The target was small ribosomal subunit protein uS15 from Ureaplasma urealyticum serovar 10. The site, bound in the models by an antibody Fv, was a mostly helical surface with adjoining loops.

Target sequence: MAVSKQQKHDLTVKFGGSASNTGKTEVQVAILSAEIDSLTTHMIENKKDKASKRGLYKKVAQRKKLLSYLQRVDIERYRALIKELNLRG

Starting Fv: VH: EVKLVESGGGLVKPGGSLKLSCAASGFTFSNYLMSWVRQTPEKRLEWVVSITPKGNTHYLDSVKGRFTVSRDNARNILYLQMTSLRSEDTAMYFCARFNIYETEGPWGYDVWGAGTSVTVSS VL: DVLMTQTPLSLPVSLGDQASISCRSSQTVDESGILTTVDWFLQKPGQSPKLLIYKISNRASGVPDRFSGSGSGTDFTLKISRVEAEDLGVYYCFQWSPDSSTFGGGTKLEIK

The predicted pose of the binder on its target:
Amino acid sequence: MAVSKQQKHDLTVKFGGSASNTGKTEVQVAILSAEIDSLTTHMIENKKDKASKRGLYKKVAQRKKLLSYLQRVDIERYRALIKELNLRG
Amino acid sequence: EVKLVESGGGLVKPGGSLKLSCAASGFTFSNYLMSWVRQTPEKRLEWVVSITPKGNTHYLDSVKGRFTVSRDNARNILYLQMTSLRSEDTAMYFCARFNIYETEGPWGYDVWGAGTSVTVSS
Amino acid sequence: DVLMTQTPLSLPVSLGDQASISCRSSQTVDESGILTTVDWFLQKPGQSPKLLIYKISNRASGVPDRFSGSGSGTDFTLKISRVEAEDLGVYYCFQWSPDSSTFGGGTKLEIK
Repeated sequence: MAVSKQQKHDLTVKFGGSASNTGKTEVQVAILSAEIDSLTTHMIENKKDKASKRGLYKKVAQRKKLLSYLQRVDIERYRALIKELNLRG
Repeated sequence: EVKLVESGGGLVKPGGSLKLSCAASGFTFSNYLMSWVRQTPEKRLEWVVSITPKGNTHYLDSVKGRFTVSRDNARNILYLQMTSLRSEDTAMYFCARFNIYETEGPWGYDVWGAGTSVTVSS
Repeated sequence: DVLMTQTPLSLPVSLGDQASISCRSSQTVDESGILTTVDWFLQKPGQSPKLLIYKISNRASGVPDRFSGSGSGTDFTLKISRVEAEDLGVYYCFQWSPDSSTFGGGTKLEIK
């Protein structure tokens, strides 16, 4: 269900270029995207779990804020990221 | 290669029963939400039933109580047991995989079988 | 349940034309696209439906960029910028939620 420490590490290396670059916008979006997949899977099995539903929507809102920021400051990084993560095409 | 192959369709009288099967290959079947979708002779598409990886089910209201979906994750087979069949159940029945993993490809019904035909007629 | 009203029922075109297909839902679709969504399918003659557009505007694998999806709220549109012979068939819009799903009535794209 939850995104593991190893998975977060691998995403940080992939999108950040090093395991220490956890603050890079692309890294945060990648980790949020994995977490959203995990929670969506949980919600399909547990549609009455309102706390998890709120958590899912919170993460989606956070990802949207980060993507809007990236789009505003660097459109080419934004385009590369949404293509790599299969977000909104 | 991801494949879904349906079988078990046929001609049956109203009130009768049929059991449809869908053999899955080329992917980790147990991780996916699976569905039966039917196409009527008028070419309308209807979602019929879904079953989650853990076995939770959701049915179209008009088939609830008459149809039972199940899955055999060890054999990679999806089933649809149909009973008390009516003429309006006449359709081509498709097996479909629903991908919910945004990071792994297209979200939604990304793989369909070719279908198996069910005719309910006197 | 959500009703999906699709127009037109038949859309005759010449090759190279633009085509536009509309779908209206009876309830507002969540714009975030998380637990509800709108997708588009193409069914060519003799084939099963194939996913064309998912989550309103995303092209499925291998779908040419002449296909685009858009919309929000209750109104959704599929556009084909230059129709090719391989695009002929029936298009269906589709609304998904975890416990129910609904297809539109279909639009047959055919040659004039």

All structures and binding effects here were model predictions, and none was measured experimentally. Numbering ran sequentially along each chain, without an antibody numbering scheme.

## Round 1: heavy-chain T103F

Thr103 in CDR-H3 lay against target Ser33 and hydrogen-bonded to target Asp37. With phenylalanine there, the predicted effect was negative. The variant could not be placed reliably, perhaps because a bulky ring without a hydroxyl suited this polar spot poorly.

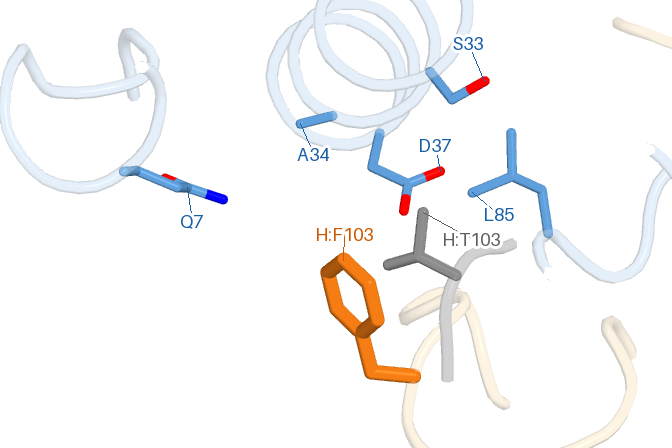
Heavy-chain T103F laid onto the earlier pose near target Ser33 and Asp37, with the old side chain gray, the new one orange and target residues blue. The close-ups each come from a single predicted structure, whose polar contacts are dashed; a bond that most other predictions lack is treated as absent in the text.

## Round 2: heavy-chain I100V

Ile100 in CDR-H3 touched target Thr41 and Ile44. Valine came out ahead in the prediction, giving a new running best. It kept the Ile44 contact, while heavy-chain Tyr101 gained one with target Asp37. The smaller side chain may have let the loop settle closer.

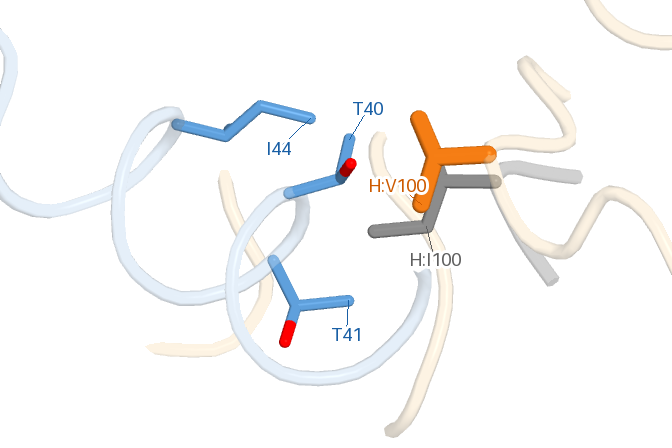
Heavy-chain I100V beside target Thr40, Thr41 and Ile44.

## Round 3: light-chain S32F

Ser32 in CDR-L1 only grazed target Val60. The phenylalanine variant was predicted to bind more weakly. Its ring rested on target Tyr57 and Val60, so the contacts alone did not explain the decline.

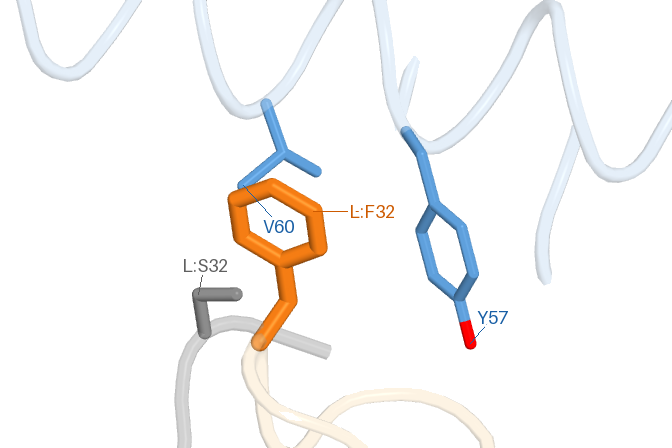
Light-chain S32F beside target Tyr57 and Val60.

## Round 4: heavy-chain V100I/G105D

In CDR-H3, Val100 contacted target Ile44 and Gly105 brushed target Asn86. The pair came out far behind in the prediction, with no dependable pose. Isoleucine had allowed a pose in the starting design, which cast suspicion on the aspartate, although it was not tested alone.

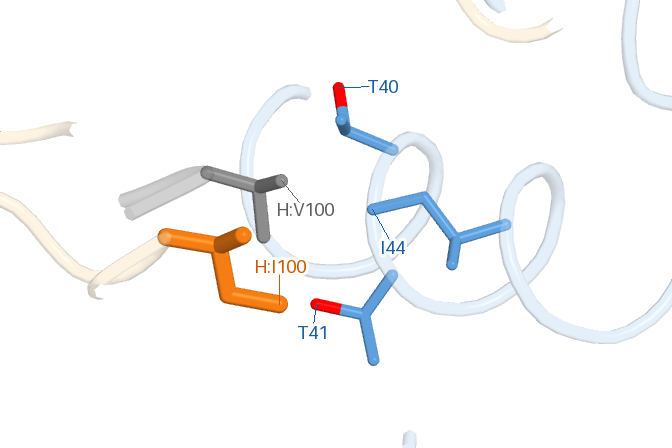
Heavy-chain V100I near target Thr40, Thr41 and Ile44.

## Round 5: light-chain L35T

Leu35 in CDR-L1 nestled among target Met43, Lys53, Leu56 and Tyr57. Threonine had a negative predicted effect and left the pose uncertain. Being shorter and more polar, it probably could not match leucine's fit to this largely nonpolar patch.

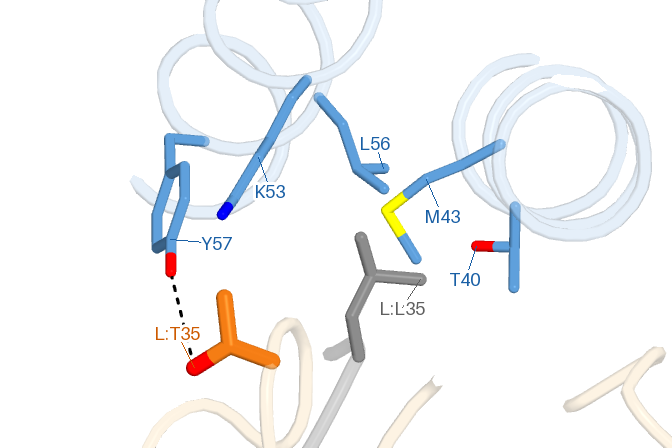
Light-chain L35T among target Met43, Lys53, Leu56 and Tyr57.

## Round 6: light-chain Y54H

Framework Tyr54 made only glancing contact with target Asn86 and Arg88. Histidine came out behind in the prediction and held no consistent target contact. Heavy-chain Trp107 gained packing on target Thr40, and light-chain Pro98 lost its backbone hydrogen bond to target Lys47. These distant changes suggested an indirect effect on the pose.

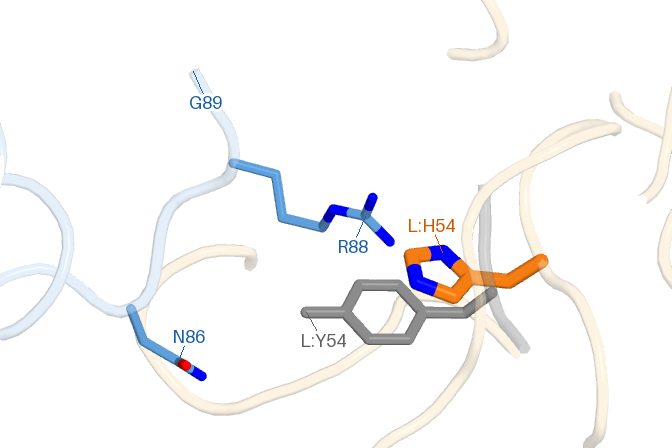
Light-chain Y54H near target Asn86 and Arg88.

## Round 7: heavy-chain Y101P

Tyr101 in CDR-H3 lay over target Asp37 and Thr41. With proline, the Fv was predicted to bind much more weakly, and no trustworthy pose emerged. Losing the broad ring, constraining the backbone, or both could have been responsible.

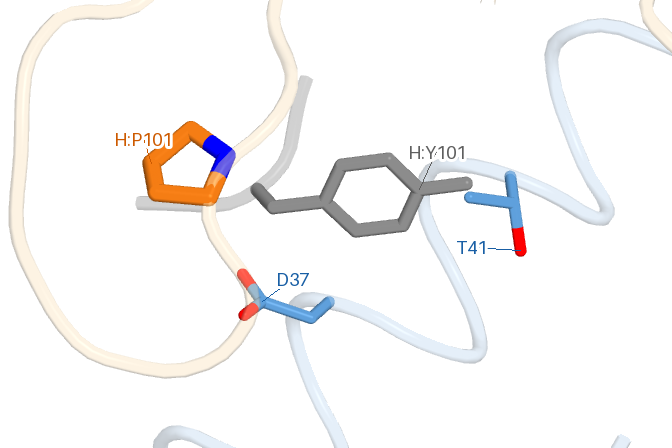
Heavy-chain Y101P laid onto the earlier pose beside target Asp37 and Thr41.

## Round 8: light-chain L35H/Y54W

Leu35 occupied the target patch around Met43 and Leu56, while Tyr54 skimmed target Asn86 and Arg88. The predicted effect was strongly negative, and the complex could not be modelled with confidence. A polar ring at 35 or extra bulk at 54 might have interfered, but the two could not be separated.

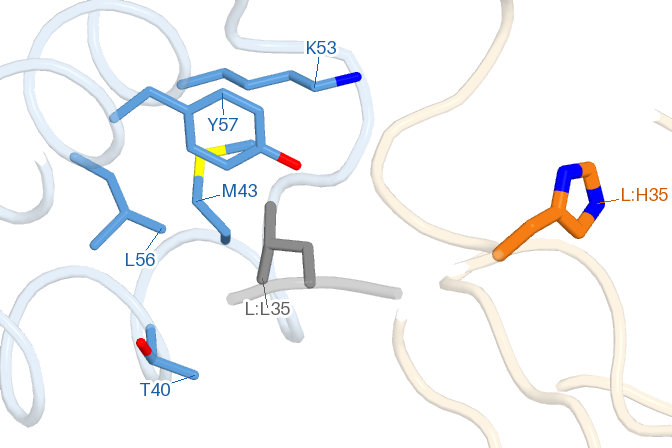
Light-chain L35H laid onto the earlier pose among target Met43, Lys53, Leu56 and Tyr57.

## Round 9: heavy-chain N56A

Asn56 in CDR-H2 hydrogen-bonded to both the backbone and side chain of target Glu45. The predicted effect of alanine was about neutral, and the running best stood. Ala56 scarcely reached Glu45, and light-chain Pro98 lost its bond to target Lys47. The asparagine's bonds apparently added little, perhaps because heavy-chain Thr52 and Lys54 also held Glu45.

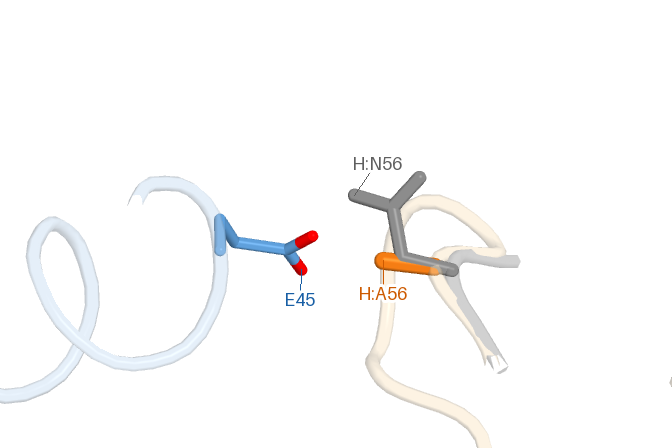
Heavy-chain N56A beside target Glu45.

## Round 10: heavy-chain N56S/E104F

Asn56 bonded to target Glu45, and Glu104 in CDR-H3 lightly touched target Asn86. The pair came out roughly level in the prediction and was not kept. Ser56 made little contact, but Phe104 spread across target Leu11, Ala30, Ser33, Ala34 and Leu85, with a backbone bond to Asp37.

Heavy-chain Thr103 gained target Leu85 but lost its side-chain bond to Asp37. Heavy-chain Thr52 left target Ile44, and light-chain Leu35 left target Met43. The gains and losses may have cancelled.

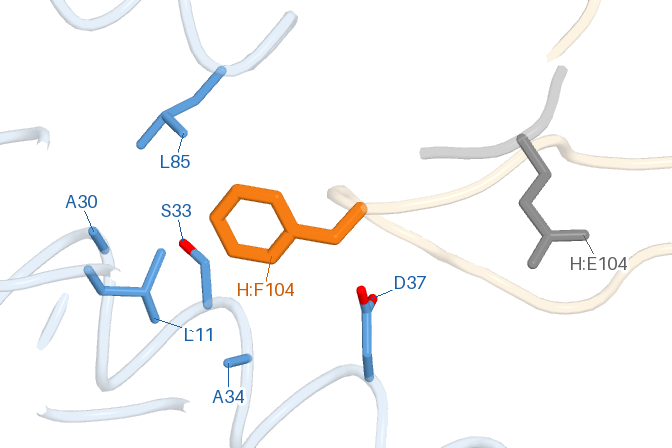
Heavy-chain E104F, with the old binder laid onto the new pose, near target Leu11, Ala30, Ser33, Ala34 and Leu85.

## Round 11: heavy-chain G105E

Gly105 sat at the edge of target Asn86. Glutamate put the design far behind in the prediction, without a credible pose. Together with round 4, this suggested that the position needed glycine's compactness or flexibility, or did not tolerate negative charge.

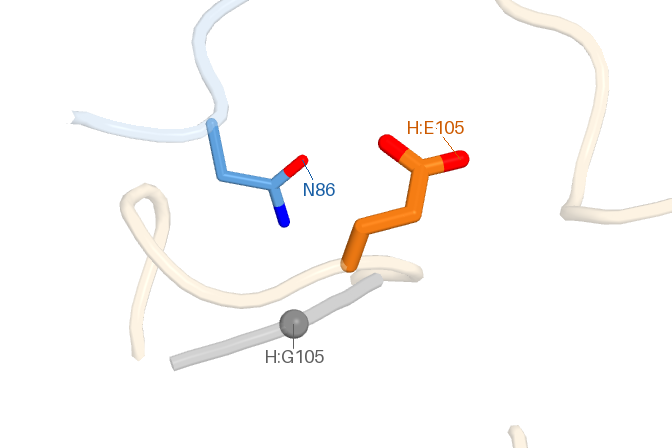
Heavy-chain G105E near target Asn86.

## Round 12: heavy-chain T52V/K54G

In CDR-H2, Thr52 packed against target Ile44 and Glu45 and hydrogen-bonded to the latter. Lys54 lay along Glu45 and bonded to it through its backbone. The variant was predicted to bind far more weakly and had no settled pose. Removing a hydroxyl and a positive charge beside the glutamate plausibly hurt, though neither substitution was isolated.

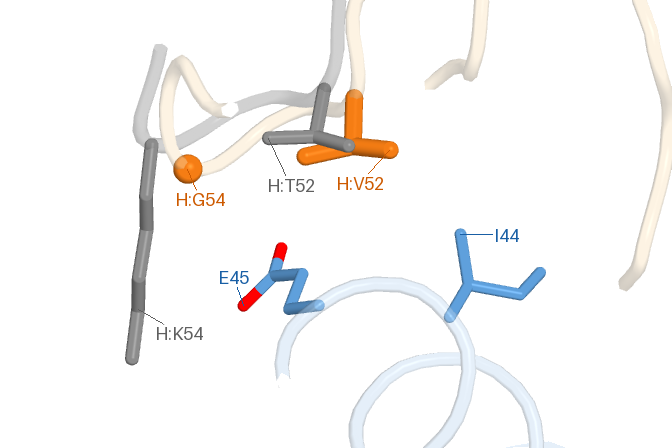
Heavy-chain T52V/K54G beside target Ile44 and Glu45.

## Round 13: light-chain P98L

Pro98 in CDR-L3 touched target Lys47 and made a backbone hydrogen bond to it. Leucine had a positive predicted effect and joined Val100 in the running best. It kept both interactions and reached target Met43 and Ile44. Heavy-chain Thr103 also gained target Leu85. The added hydrophobic packing probably outweighed a lost salt bridge between light-chain Asp99 and target Lys47.

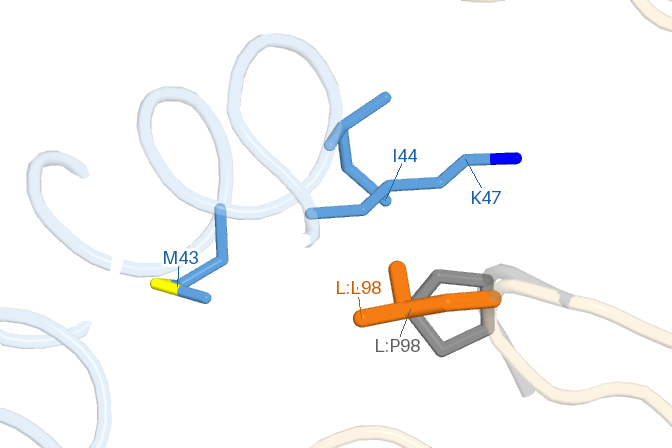
Light-chain P98L beside target Met43, Ile44 and Lys47.

## Round 14: light-chain S32F

In the new running best, Ser32 rested against target Tyr57. This time phenylalanine came out far behind in the prediction. The ring merely grazed target Lys64, and heavy-chain Thr103 lost target Leu85. Both tests suggested that a large ring here disturbed the wider fit.

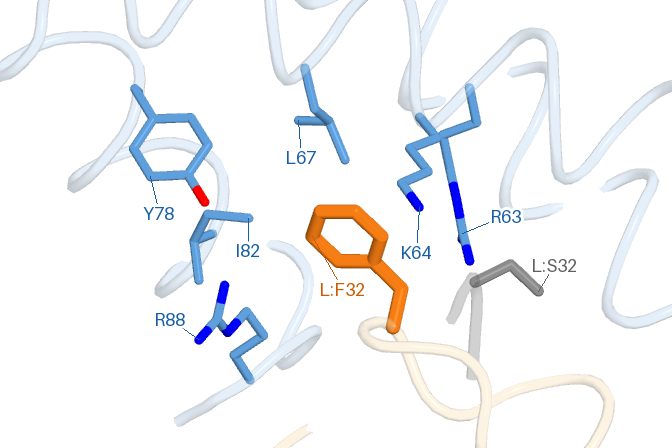
Light-chain S32F, with the old binder laid onto the new pose, shown with target Arg63, Lys64 and Leu67.

## Round 15: light-chain L35I

Leu35 now contacted target Met43, Lys53 and Leu56. Isoleucine's predicted effect was strongly negative, and the pose became unreliable. Since the two residues are isomers, the patch seemed to require leucine's shape as well as its hydrophobicity.

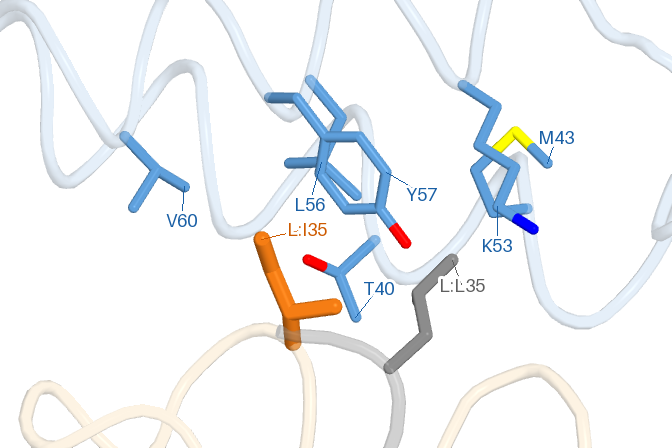
Light-chain L35I among target Met43, Lys53, Leu56 and Tyr57.

## Round 16: heavy-chain V100P/W107Y

In CDR-H3, Val100 touched target Thr40 and Ile44, and Trp107 touched Thr40. The pair was predicted to bind more tightly and became the running best. Pro100 lay on target Thr41, while Tyr107 retained Thr40.

Heavy-chain Phe98 gained target Ile44 as light-chain Trp96 lost it. Light-chain Ile34 traded target Leu56 for Thr40, and heavy-chain Thr103 left target Leu85. A stiffer loop or a smaller ring may have enabled this repacking, but neither substitution could be credited alone.

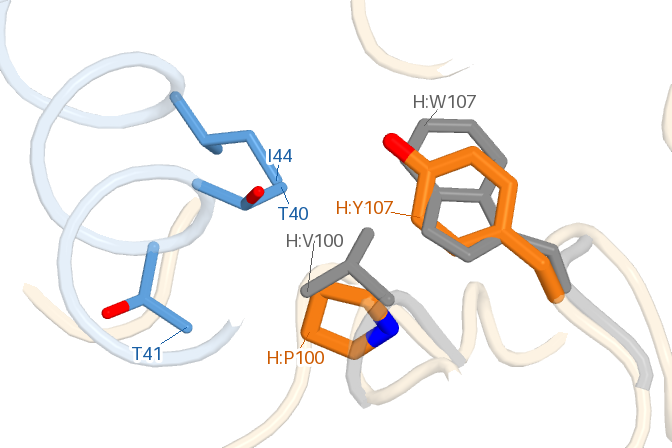
Heavy-chain V100P/W107Y beside target Thr40, Thr41 and Ile44.

## The overall best

The best design carried heavy-chain I100P/W107Y and light-chain P98L relative to the start. It came out far ahead of the start in the prediction, with a moderately confident interface.

Final Fv: VH: EVKLVESGGGLVKPGGSLKLSCAASGFTFSNYLMSWVRQTPEKRLEWVVSITPKGNTHYLDSVKGRFTVSRDNARNILYLQMTSLRSEDTAMYFCARFNPYETEGPYGYDVWGAGTSVTVSS VL: DVLMTQTPLSLPVSLGDQASISCRSSQTVDESGILTTVDWFLQKPGQSPKLLIYKISNRASGVPDRFSGSGSGTDFTLKISRVEAEDLGVYYCFQWSLDSSTFGGGTKLEIK

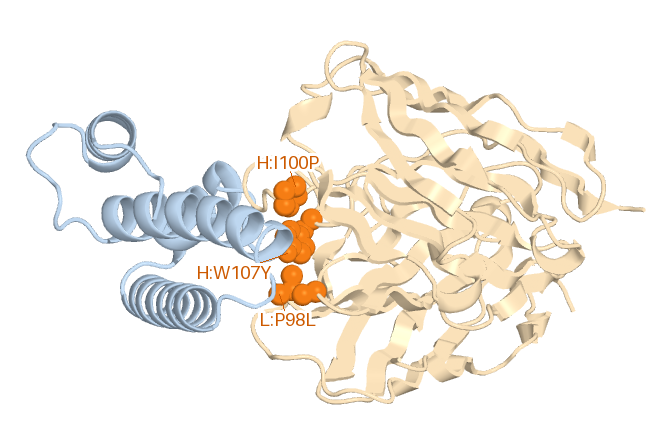
The whole final complex, with the target pale blue, the binder pale orange and side chains that differ from the start as orange spheres.

## What the target wanted

The predictions favored closely fitted nonpolar side chains at two light-chain positions: leucine at 35 against target Met43, Lys53, Leu56 and Tyr57, and leucine at 98 against target Met43, Ile44 and Lys47. Around target Asp37, Thr40 and Thr41, they favored a compact heavy-chain residue at 100, tyrosine at 101, an aromatic at 107 and a small hydrogen-bonding threonine at 103.

Heavy-chain Thr52 and Lys54 were best retained as a pair beside target Glu45, whereas Asn56 appeared dispensable. Heavy-chain Glu102 formed a salt bridge with target Arg63, but was never varied.

The predictions argued against acidic replacements for heavy-chain Gly105, proline at heavy-chain 101, phenylalanine at heavy-chain 103 or light-chain 32, histidine at light-chain 54, and every tested replacement of light-chain Leu35. Extra contact alone did not ensure a predicted gain.